Redesigning a nanobody against a Nocardioides SnoaL-like protein

The target is a SnoaL-like domain-containing protein from Nocardioides.

Target sequence: MPRLPPVDRLDLDDLVHRYAVLVDQRAFTAVGELFTPDAELVLPDPPTSLRPTVEVRGRDAVIGALGRLTGFAATFHAVVGRVADADPGDPDRATGRVACEAHHVSVDEDGRARDLTWYLHYDDAYARIDDRWLIARRALSVDVIATGPVRKVRADG

Starting nanobody, numbered sequentially along the chain: EVQLQASGGGLVQPGGSLRLSCAASGILSKLFAMSWYRQAPGKQREVVATIFPLSIIDYQDSVEGRFTISRDMAKNTVYLQMNSLKPEDTAVYFCNARLTSNPKLSYWGQGTQVTVSS

The predicted pose of the binder on its target:
């Protein structure tokens, strides 16, 4: 099994965590820059499938899809595990698998907050372009859906 | 502007199934959330199920596992599949659409009656 050079492993680790941080900061244009121009984001469809089935193709479409998360009072993407492997035939390609708890906090008209949590994995394909590692494909599988009450959400300010 | 039309109610025996539909005349893809609410006689209106962007979904505890909310973007329609119906599910069901995260800024459809009795 080929191993990534240490610097590439560190850069891919940063890429994975940067996605989570920027999504939660609502920096969706910056999130789009983490993807290749023709990248795919493949999302689940939980009423029908917990597996990746909904294709979002291209950087602008990825920005648009993730930007709809702005409507939640908060999101929190907790990256809890990550592995990455070299492509045996191409040093500018890699694959990865990422474990994440994606929390989505909604507020009802009475002010009550609920946490809608996806325990998920990303199956990633990465490409190095101009000495930058980018996400060429991210496919999202949901393993567990949990919901629960939230006592407090920090107000912005 | 969004106009909502709910349909599919009826009389059904305990254990039966019904599928409610809520057709929207506006642009469904611009909505933040679509919800089903219900109101039983003498009770306050309560949320039953909500579908958010990216198919993130929330259900009232009493219906989890029995009801499924879904949407068909091509038909501009949100559905509520109700299985294993119980007498306590008897209510007028309403669909609701929210354009923003503010739940008080929303559109309501007319209700459809669901009656579960032997």
């Amino acid at each position: 099994m080929p191993r990534l050079p240490p610097v590439d492993r560190l850069d891919l680790d940063d890429l994975v965590h940067r996605y989570a941080v920027l999504v939660d900061q609502r920096a969706f244009t910056a999130v789009g820059e983490l993807f290749t121009p023709d990248a795919e984001l493949v999302l689940p469809d939980p009423p029908t499938s917990l597996r990746p089935t909904v294709e979002v193709r291209g950087r602008d479409a990825v920005i648009g899809a993730l930007g709809r998360l702005t409507g939640f009072a908060a999101t929190f993407h907790a990256v809890v595990g990550r592995v990455a492997d070299a492509d045996p035939g191409d040093p500018d390609r890699a694959t990865g698998r990422v474990a994440c708890e994606a929390h989505h906090v909604s507020v009802d008209e009475d002010g009550r907050a609920r946490d809608l949590t996806w325990y998920l994995h990303y199956d990633d394909a990465y490409a190095r372009i101009d000495d930058r590692w980018l996400i060429a494909r991210r496919a999202l599988s949901v393993d567990v859906i949990a919901t629960g009450p939230v006592r407090k959400v920090r107000a912005d300010g | 502007e969004v106009q909502l039309q709910a349909s599919g109610g009826g009389l059904v025996q305990p254990g039966g199934s019904l599928r409610l539909s809520c057709a929207a005349s506006g642009i469904l893809s611009k909505l933040f959330a679509m919800s089903w609410y219900r109101q039983a006689p003498g009770k306050q209106r309560e949320v039953v199920a909500t579908i958010f962007p990216l198919s993130i979904i929330d259900y009232q505890d009493s219906v989890e596992g029995r009801f499924t909310i879904s949407r068909d973007m091509a038909k501009n329609t949100v559905y509520l599949q109700m299985n294993s119906l119980k007498p306590e599910d008897t209510a007028v069901y309403f669909c609701n659409a929210r354009l923003t995260s503010n739940p008080k800024l929303s559109y309501w459809g007319q209700g459809t009656q669901v009656t579960v009795s032997s």

Every structure and outcome here is a computed prediction, and none has been tested by experiment.

The first design is Phe52Ile, in the nanobody's CDR2 loop, where Phe52 rests against the target's Phe72, Ser106 and Leu116. In terms of predicted binding, this is a large step backward from the starting sequence. The complex can no longer be modelled with confidence. Isoleucine is also hydrophobic, so the flat shape of the ring probably matters.

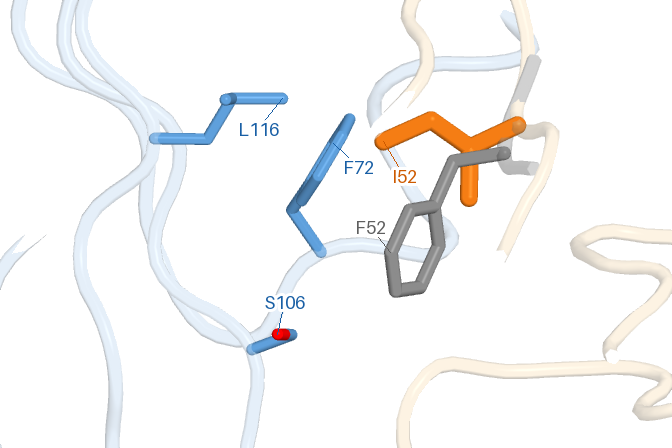
Phe52Ile, with the old side chain in gray, the new one in orange and the target's Phe72, Ser106 and Leu116 in blue. Throughout, dashed lines are the polar contacts of just the one model drawn; the discussion ignores those that don't recur across predictions.

Next door in CDR2, Pro53Tyr replaces a proline that lies against the target's Arg68. The variant's predicted affinity is lower. Tyr53 keeps that contact and adds packing and a backbone hydrogen bond with the target's Ala65, so the contacts do not explain the loss. Proline's rigidity may help shape the loop. The starting sequence remains the working design.

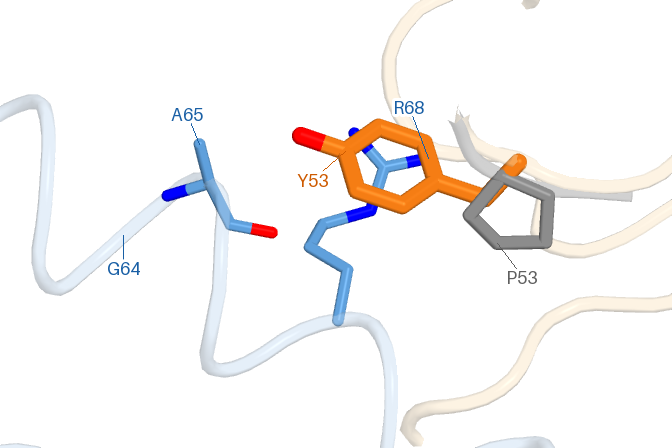
Pro53Tyr beside the target's Gly64, Ala65 and Arg68.

Leu31Phe is in CDR1, where Leu31 forms a backbone hydrogen bond with the target's Arg68. Modelled against the target, it amounts to no real change and is not kept. Phe31 makes the same bond, and its ring finds no new partner, which suggests the side chain contributes little.

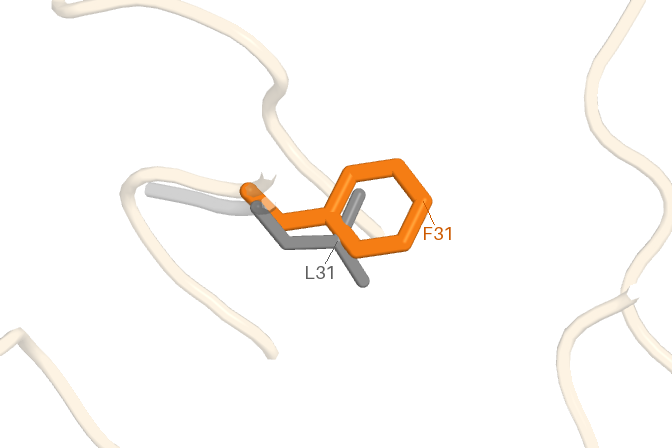
Leu31Phe, with no target residue near enough to draw.

Back in CDR2, Leu54Trp replaces a leucine that touches Ala65 and Leu69 on a target helix. Compared with the working design, it is predicted to enhance affinity, and it is carried forward. Trp54 keeps both contacts, reaches the target's Leu41, Leu43, Leu66, Trp118 and Leu140, and hydrogen bonds to the backbone of Ala65. The large indole appears to occupy a hydrophobic pocket that leucine only begins to fill.

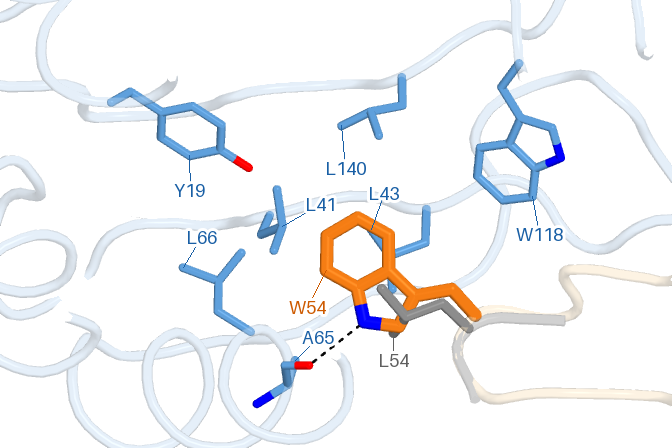
Leu54Trp among the target's Tyr19, Leu41, Leu43, Ala65, Leu66, Trp118 and Leu140.

Ile56Asn changes a CDR2 residue nestled against the target's Phe72, His104, Leu116 and Trp118. With this replacement, the target is expected to find the nanobody a far looser partner. No reliable binding arrangement emerges. A polar amide is probably a poor match for this largely aromatic, water-repelling patch.

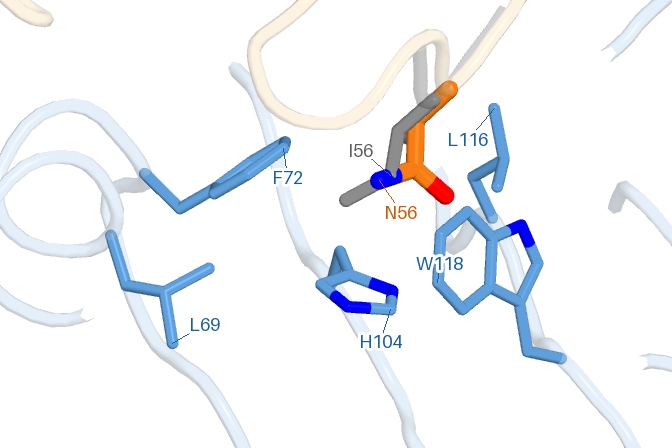
Ile56Asn with the target's Leu69, Phe72, His104, Leu116 and Trp118.

Trp54Val puts a small, branched side chain in place of the tryptophan in the target's leucine-lined pocket. For predicted binding, it is a major setback from the working design. Val54 touches only the target's Leu43, and the hydrogen bond to Ala65 is gone. Valine has suitable chemistry but seems to leave most of the space empty.

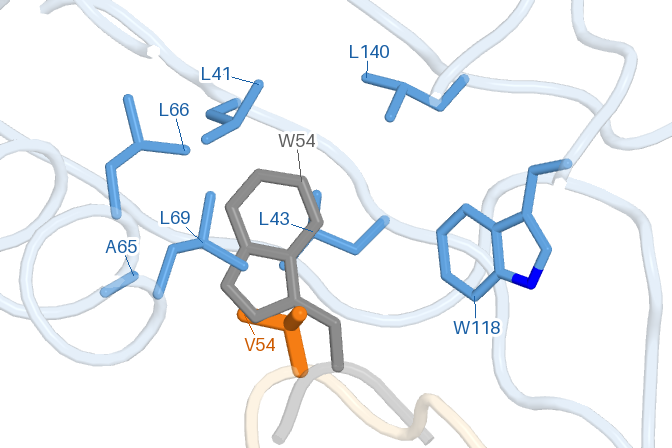
Trp54Val with the target's Leu41, Leu43, Ala65, Leu66, Leu69, Trp118 and Leu140.

Trp54Arg exchanges the same pocket-filling ring for a long, positively charged chain. Computed affinity for this variant is much lower. Arg54 reaches just Leu43 and Leu69 of the target. Length alone is apparently not enough, and burying a charge among leucines is usually costly.

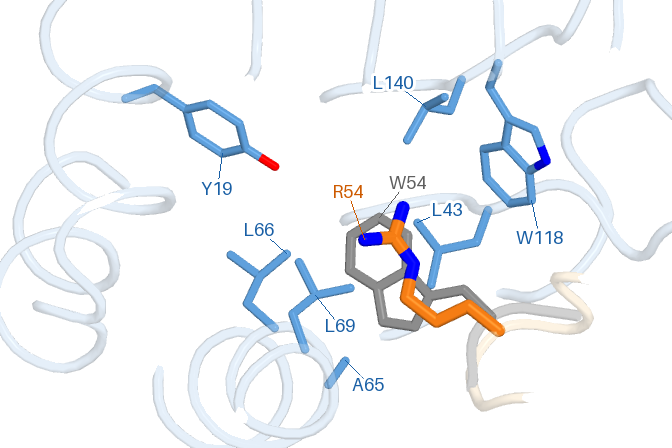
Trp54Arg with the target's Tyr19, Leu43, Ala65, Leu66, Leu69, Trp118 and Leu140.

Trp54Tyr tries another aromatic residue where tryptophan spans the pocket from the target's Ala65 to Leu140. The prediction is a sharp regression, so Trp54 stays. Tyr54 misses the target's Leu41 and Leu140 but keeps the other contacts and hydrogen bonds to the backbones of Ala65 and Leu66. Neighboring binder residues even gain contacts, so the size of the loss is hard to explain. A smaller ring with a polar tip may fill the pocket less well.

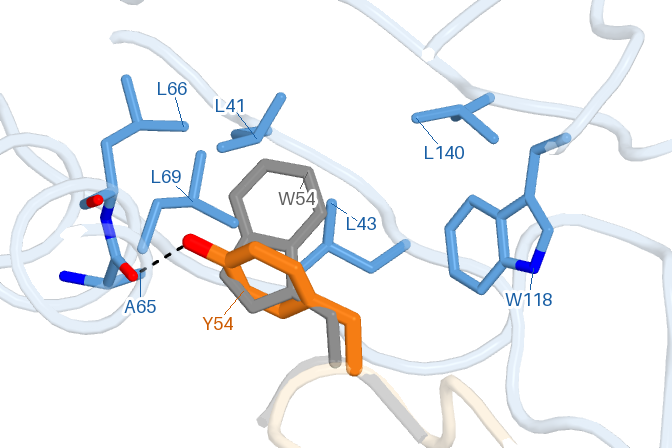
Trp54Tyr with the target's Leu41, Leu43, Ala65, Leu66, Leu69, Trp118 and Leu140.

Asp58Ile replaces a CDR2 aspartate that forms a salt bridge with the target's Arg114 and also touches Leu116. It is predicted to reduce affinity greatly relative to the working design. Ile58 still meets both residues, but the salt bridge disappears, and the binder's Phe52 loses contact with Leu116. Hydrophobic packing seems unable to stand in for the charge pair.

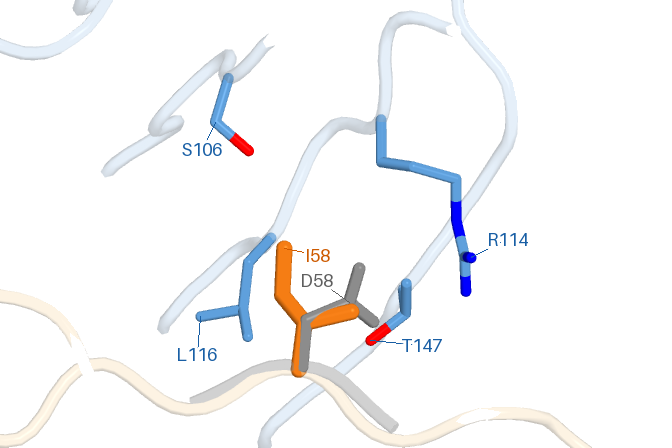
Asp58Ile near the target's Ser106, Arg114, Leu116 and Thr147.

In CDR3, Arg98Tyr replaces an arginine that only grazes the target's Val107. The target is expected to find this nanobody an essentially unchanged partner, and Arg98 is retained. Tyr98 makes no lasting contact, while the binder's Arg71 comes close to the like-charged Arg68 of the target. There was probably little at position 98 to lose.

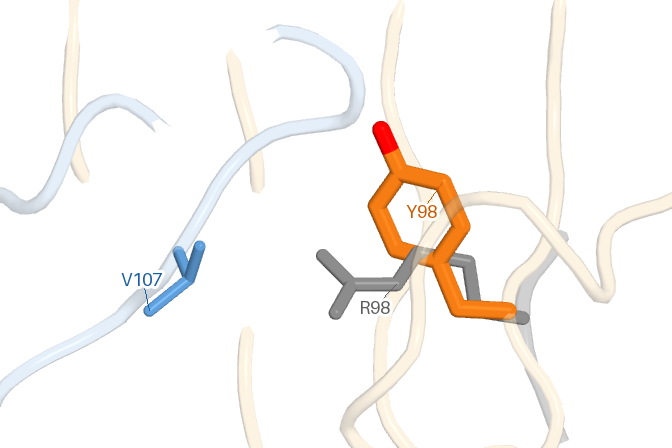
Arg98Tyr near the target's Val107.

Ile56Met returns to the CDR2 isoleucine that sits on the target's Phe72, His104, Leu116 and Trp118. In terms of predicted binding, it is an improvement, and it joins Trp54 in the working design. Met56 touches the same four residues. Nearby, the binder's Ser55 and Ile57 pick up the target's Pro47 and Asp58 picks up Thr147, while Trp54 lets go of Leu41 and Leu140. Methionine preserves the hydrophobic character that asparagine lacked, and its flexible, unbranched chain may let the loop settle more comfortably.

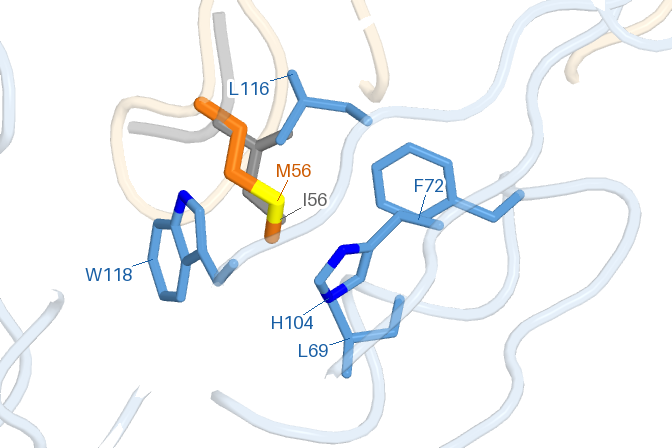
Ile56Met with the target's Leu69, Phe72, His104, Leu116 and Trp118.

Asp58Ser shortens the binder's aspartate, which now hydrogen bonds to the target's Thr147 as well as pairing with Arg114. The variant has lower modelled affinity than the working design. Ser58 merely brushes Arg114, Leu116 and Thr147. As with isoleucine, the missing salt bridge is the likely cause, though the drop is milder here.

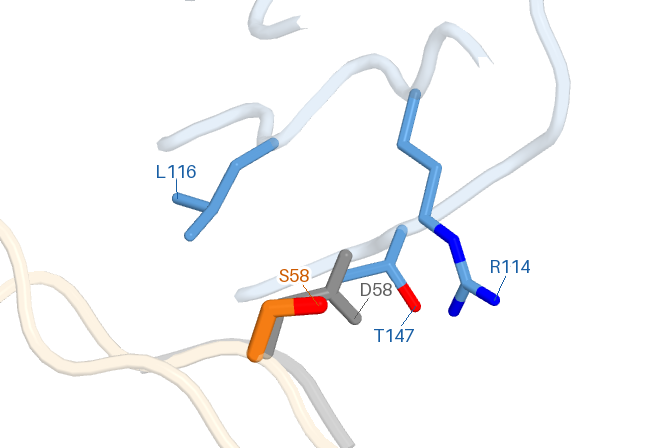
Asp58Ser near the target's Arg114, Leu116 and Thr147.

Ser29Glu adds a negative charge in CDR1, where the serine now makes only glancing contact with the target's Arg68. The computed result is about level with the working design, which keeps Ser29. Glu29 is just as loosely associated with the arginine and forms no salt bridge. An opposite charge nearby seems to offer little unless the two actually pair.

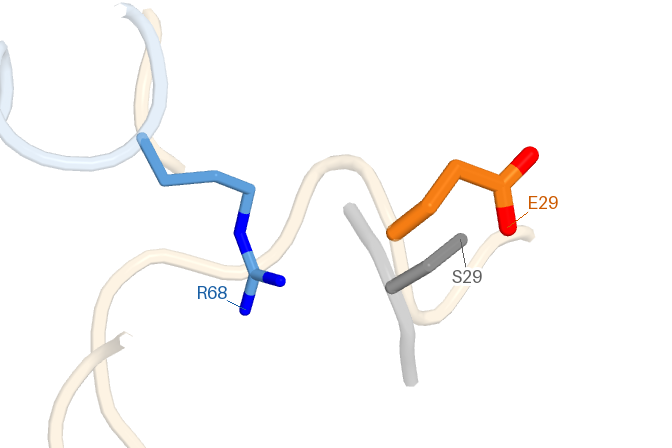
Ser29Glu near the target's Arg68.

Ile57Pro replaces the CDR2 isoleucine that leans on the target's Pro47. Compared with the working design, it is predicted to weaken binding severely. The nanobody can no longer be placed on the target with confidence. Proline restricts the backbone and removes an amide hydrogen, which could distort the stretch carrying Met56 and Asp58.

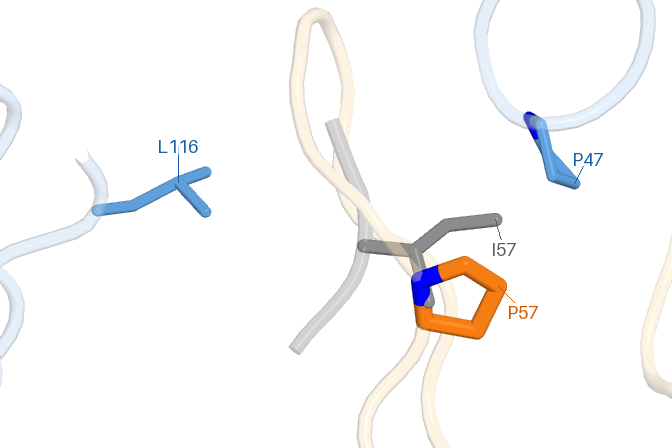
Ile57Pro near the target's Pro47 and Leu116.

Ser55Glu alters a CDR2 serine that hydrogen bonds to the target's Asp45 and touches Pro47. The target should, by prediction, hold this variant about as tightly as the working design, and it is not adopted. Glu55 keeps the Pro47 contact but trades the hydrogen bond for a like charge near Asp45. That looks unfavorable, and the contacts do not explain why it is tolerated.

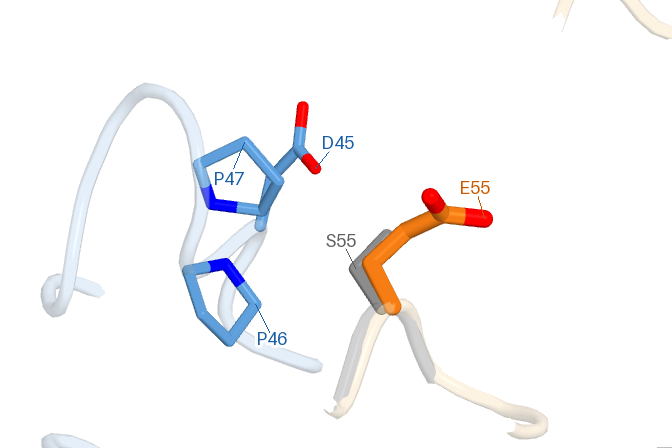
Ser55Glu beside the target's Asp45, Pro46 and Pro47.

Leu105Ile changes a CDR3 leucine that has no consistent contact with the target. For predicted binding, it is a step forward, and it enters the working design. Ile105 has no steady contact either, but the binder's Asn96 now packs against and hydrogen bonds to the target's Glu109. The benefit is probably indirect, perhaps because branching close to the backbone shifts how CDR3 sits.

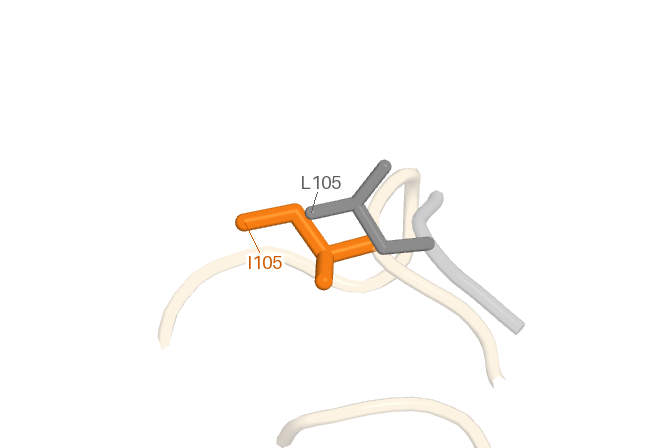
Leu105Ile, with no target residue within drawing range.

Leu31Val revisits the CDR1 leucine, which by now scarcely reaches the target's Arg68. Predicted affinity is similar to that of the working design, and Leu31 stays. Val31 makes the same faint contact. With both a larger and a smaller side chain making little difference, this position appears peripheral.

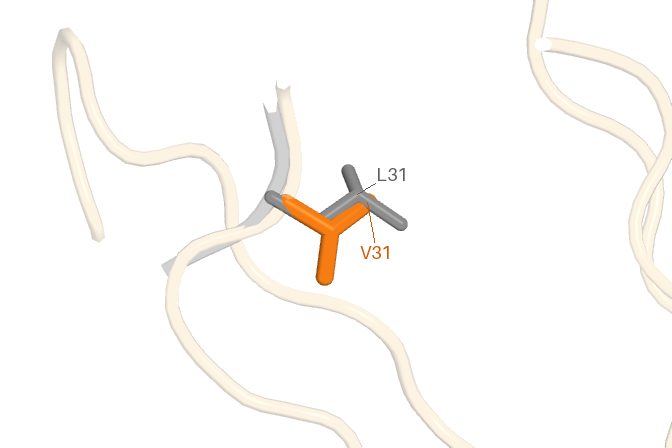
Leu31Val, with no target residue close enough to show.

Asp58Tyr puts an aromatic ring in place of the CDR2 aspartate that pairs with the target's Arg114 and touches Thr147. The modelled outcome is a steep decline from the working design. Tyr58 touches both residues and hydrogen bonds to Arg114, but cannot form the salt bridge. The binder also loses its Arg45 salt bridge to the target's Asp110 and its Asn96 contacts with Glu109. All three neutral replacements at position 58 fall short, which points to the negative charge as the important feature.

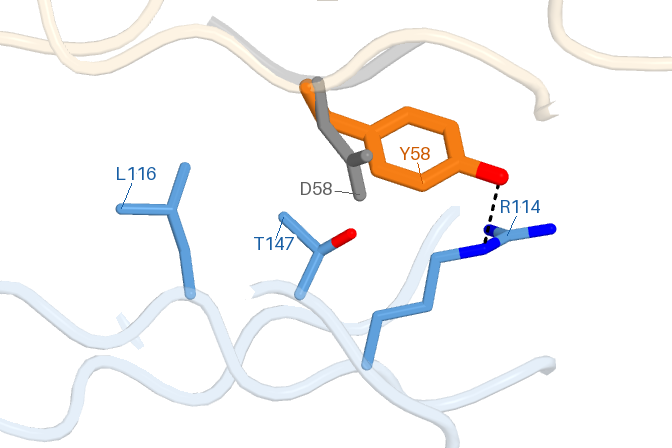
Asp58Tyr near the target's Arg114, Leu116 and Thr147.

The best design overall is Leu54Trp/Ile56Met/Leu105Ile, which has a confidently modelled interface and is predicted to bind far better than the starting nanobody.

Final sequence: EVQLQASGGGLVQPGGSLRLSCAASGILSKLFAMSWYRQAPGKQREVVATIFPWSMIDYQDSVEGRFTISRDMAKNTVYLQMNSLKPEDTAVYFCNARLTSNPKISYWGQGTQVTVSS

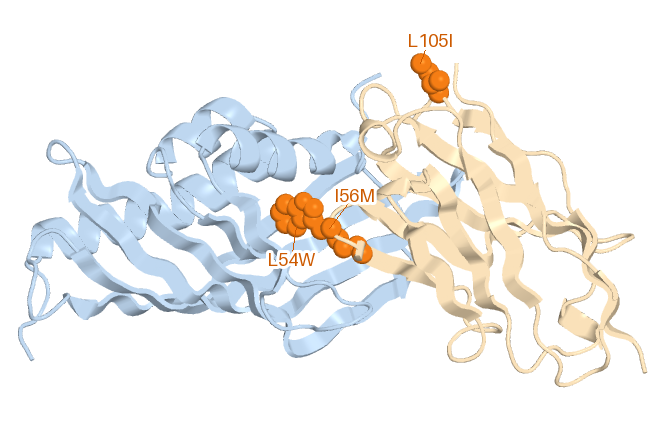
The whole final complex, with the target in pale blue, the nanobody in pale orange and the side chains that differ from the start as orange spheres.

The predictions favor a binder whose interface is carried by CDR2. Position 54 prefers tryptophan, a large hydrophobic ring for the pocket formed by the target's Leu43, Ala65, Leu66, Leu69 and Trp118. Position 56 needs a hydrophobic chain against the target's Phe72, His104, Leu116 and Trp118, with methionine ahead of isoleucine. Phenylalanine is favored at 52, beside the target's Phe72, as are proline at 53 and a negatively charged aspartate at 58 to pair with the target's Arg114.

A second patch forms around the target's Glu109 and Asp110, where the binder's Tyr37, Asn96 and Ser106 supply hydrogen bonds and its Arg45 a salt bridge. Those residues were not varied, but isoleucine at 105 appears to help this region indirectly. Binder positions 29, 31, 55 and 98 tolerate the replacements tried without predicted gain. The changes to avoid, on these predictions, are a smaller or charged residue at 54, a polar amide at 56, losing the ring at 52 or the charge at 58, and disturbing the CDR2 backbone by removing the proline at 53 or adding one at 57.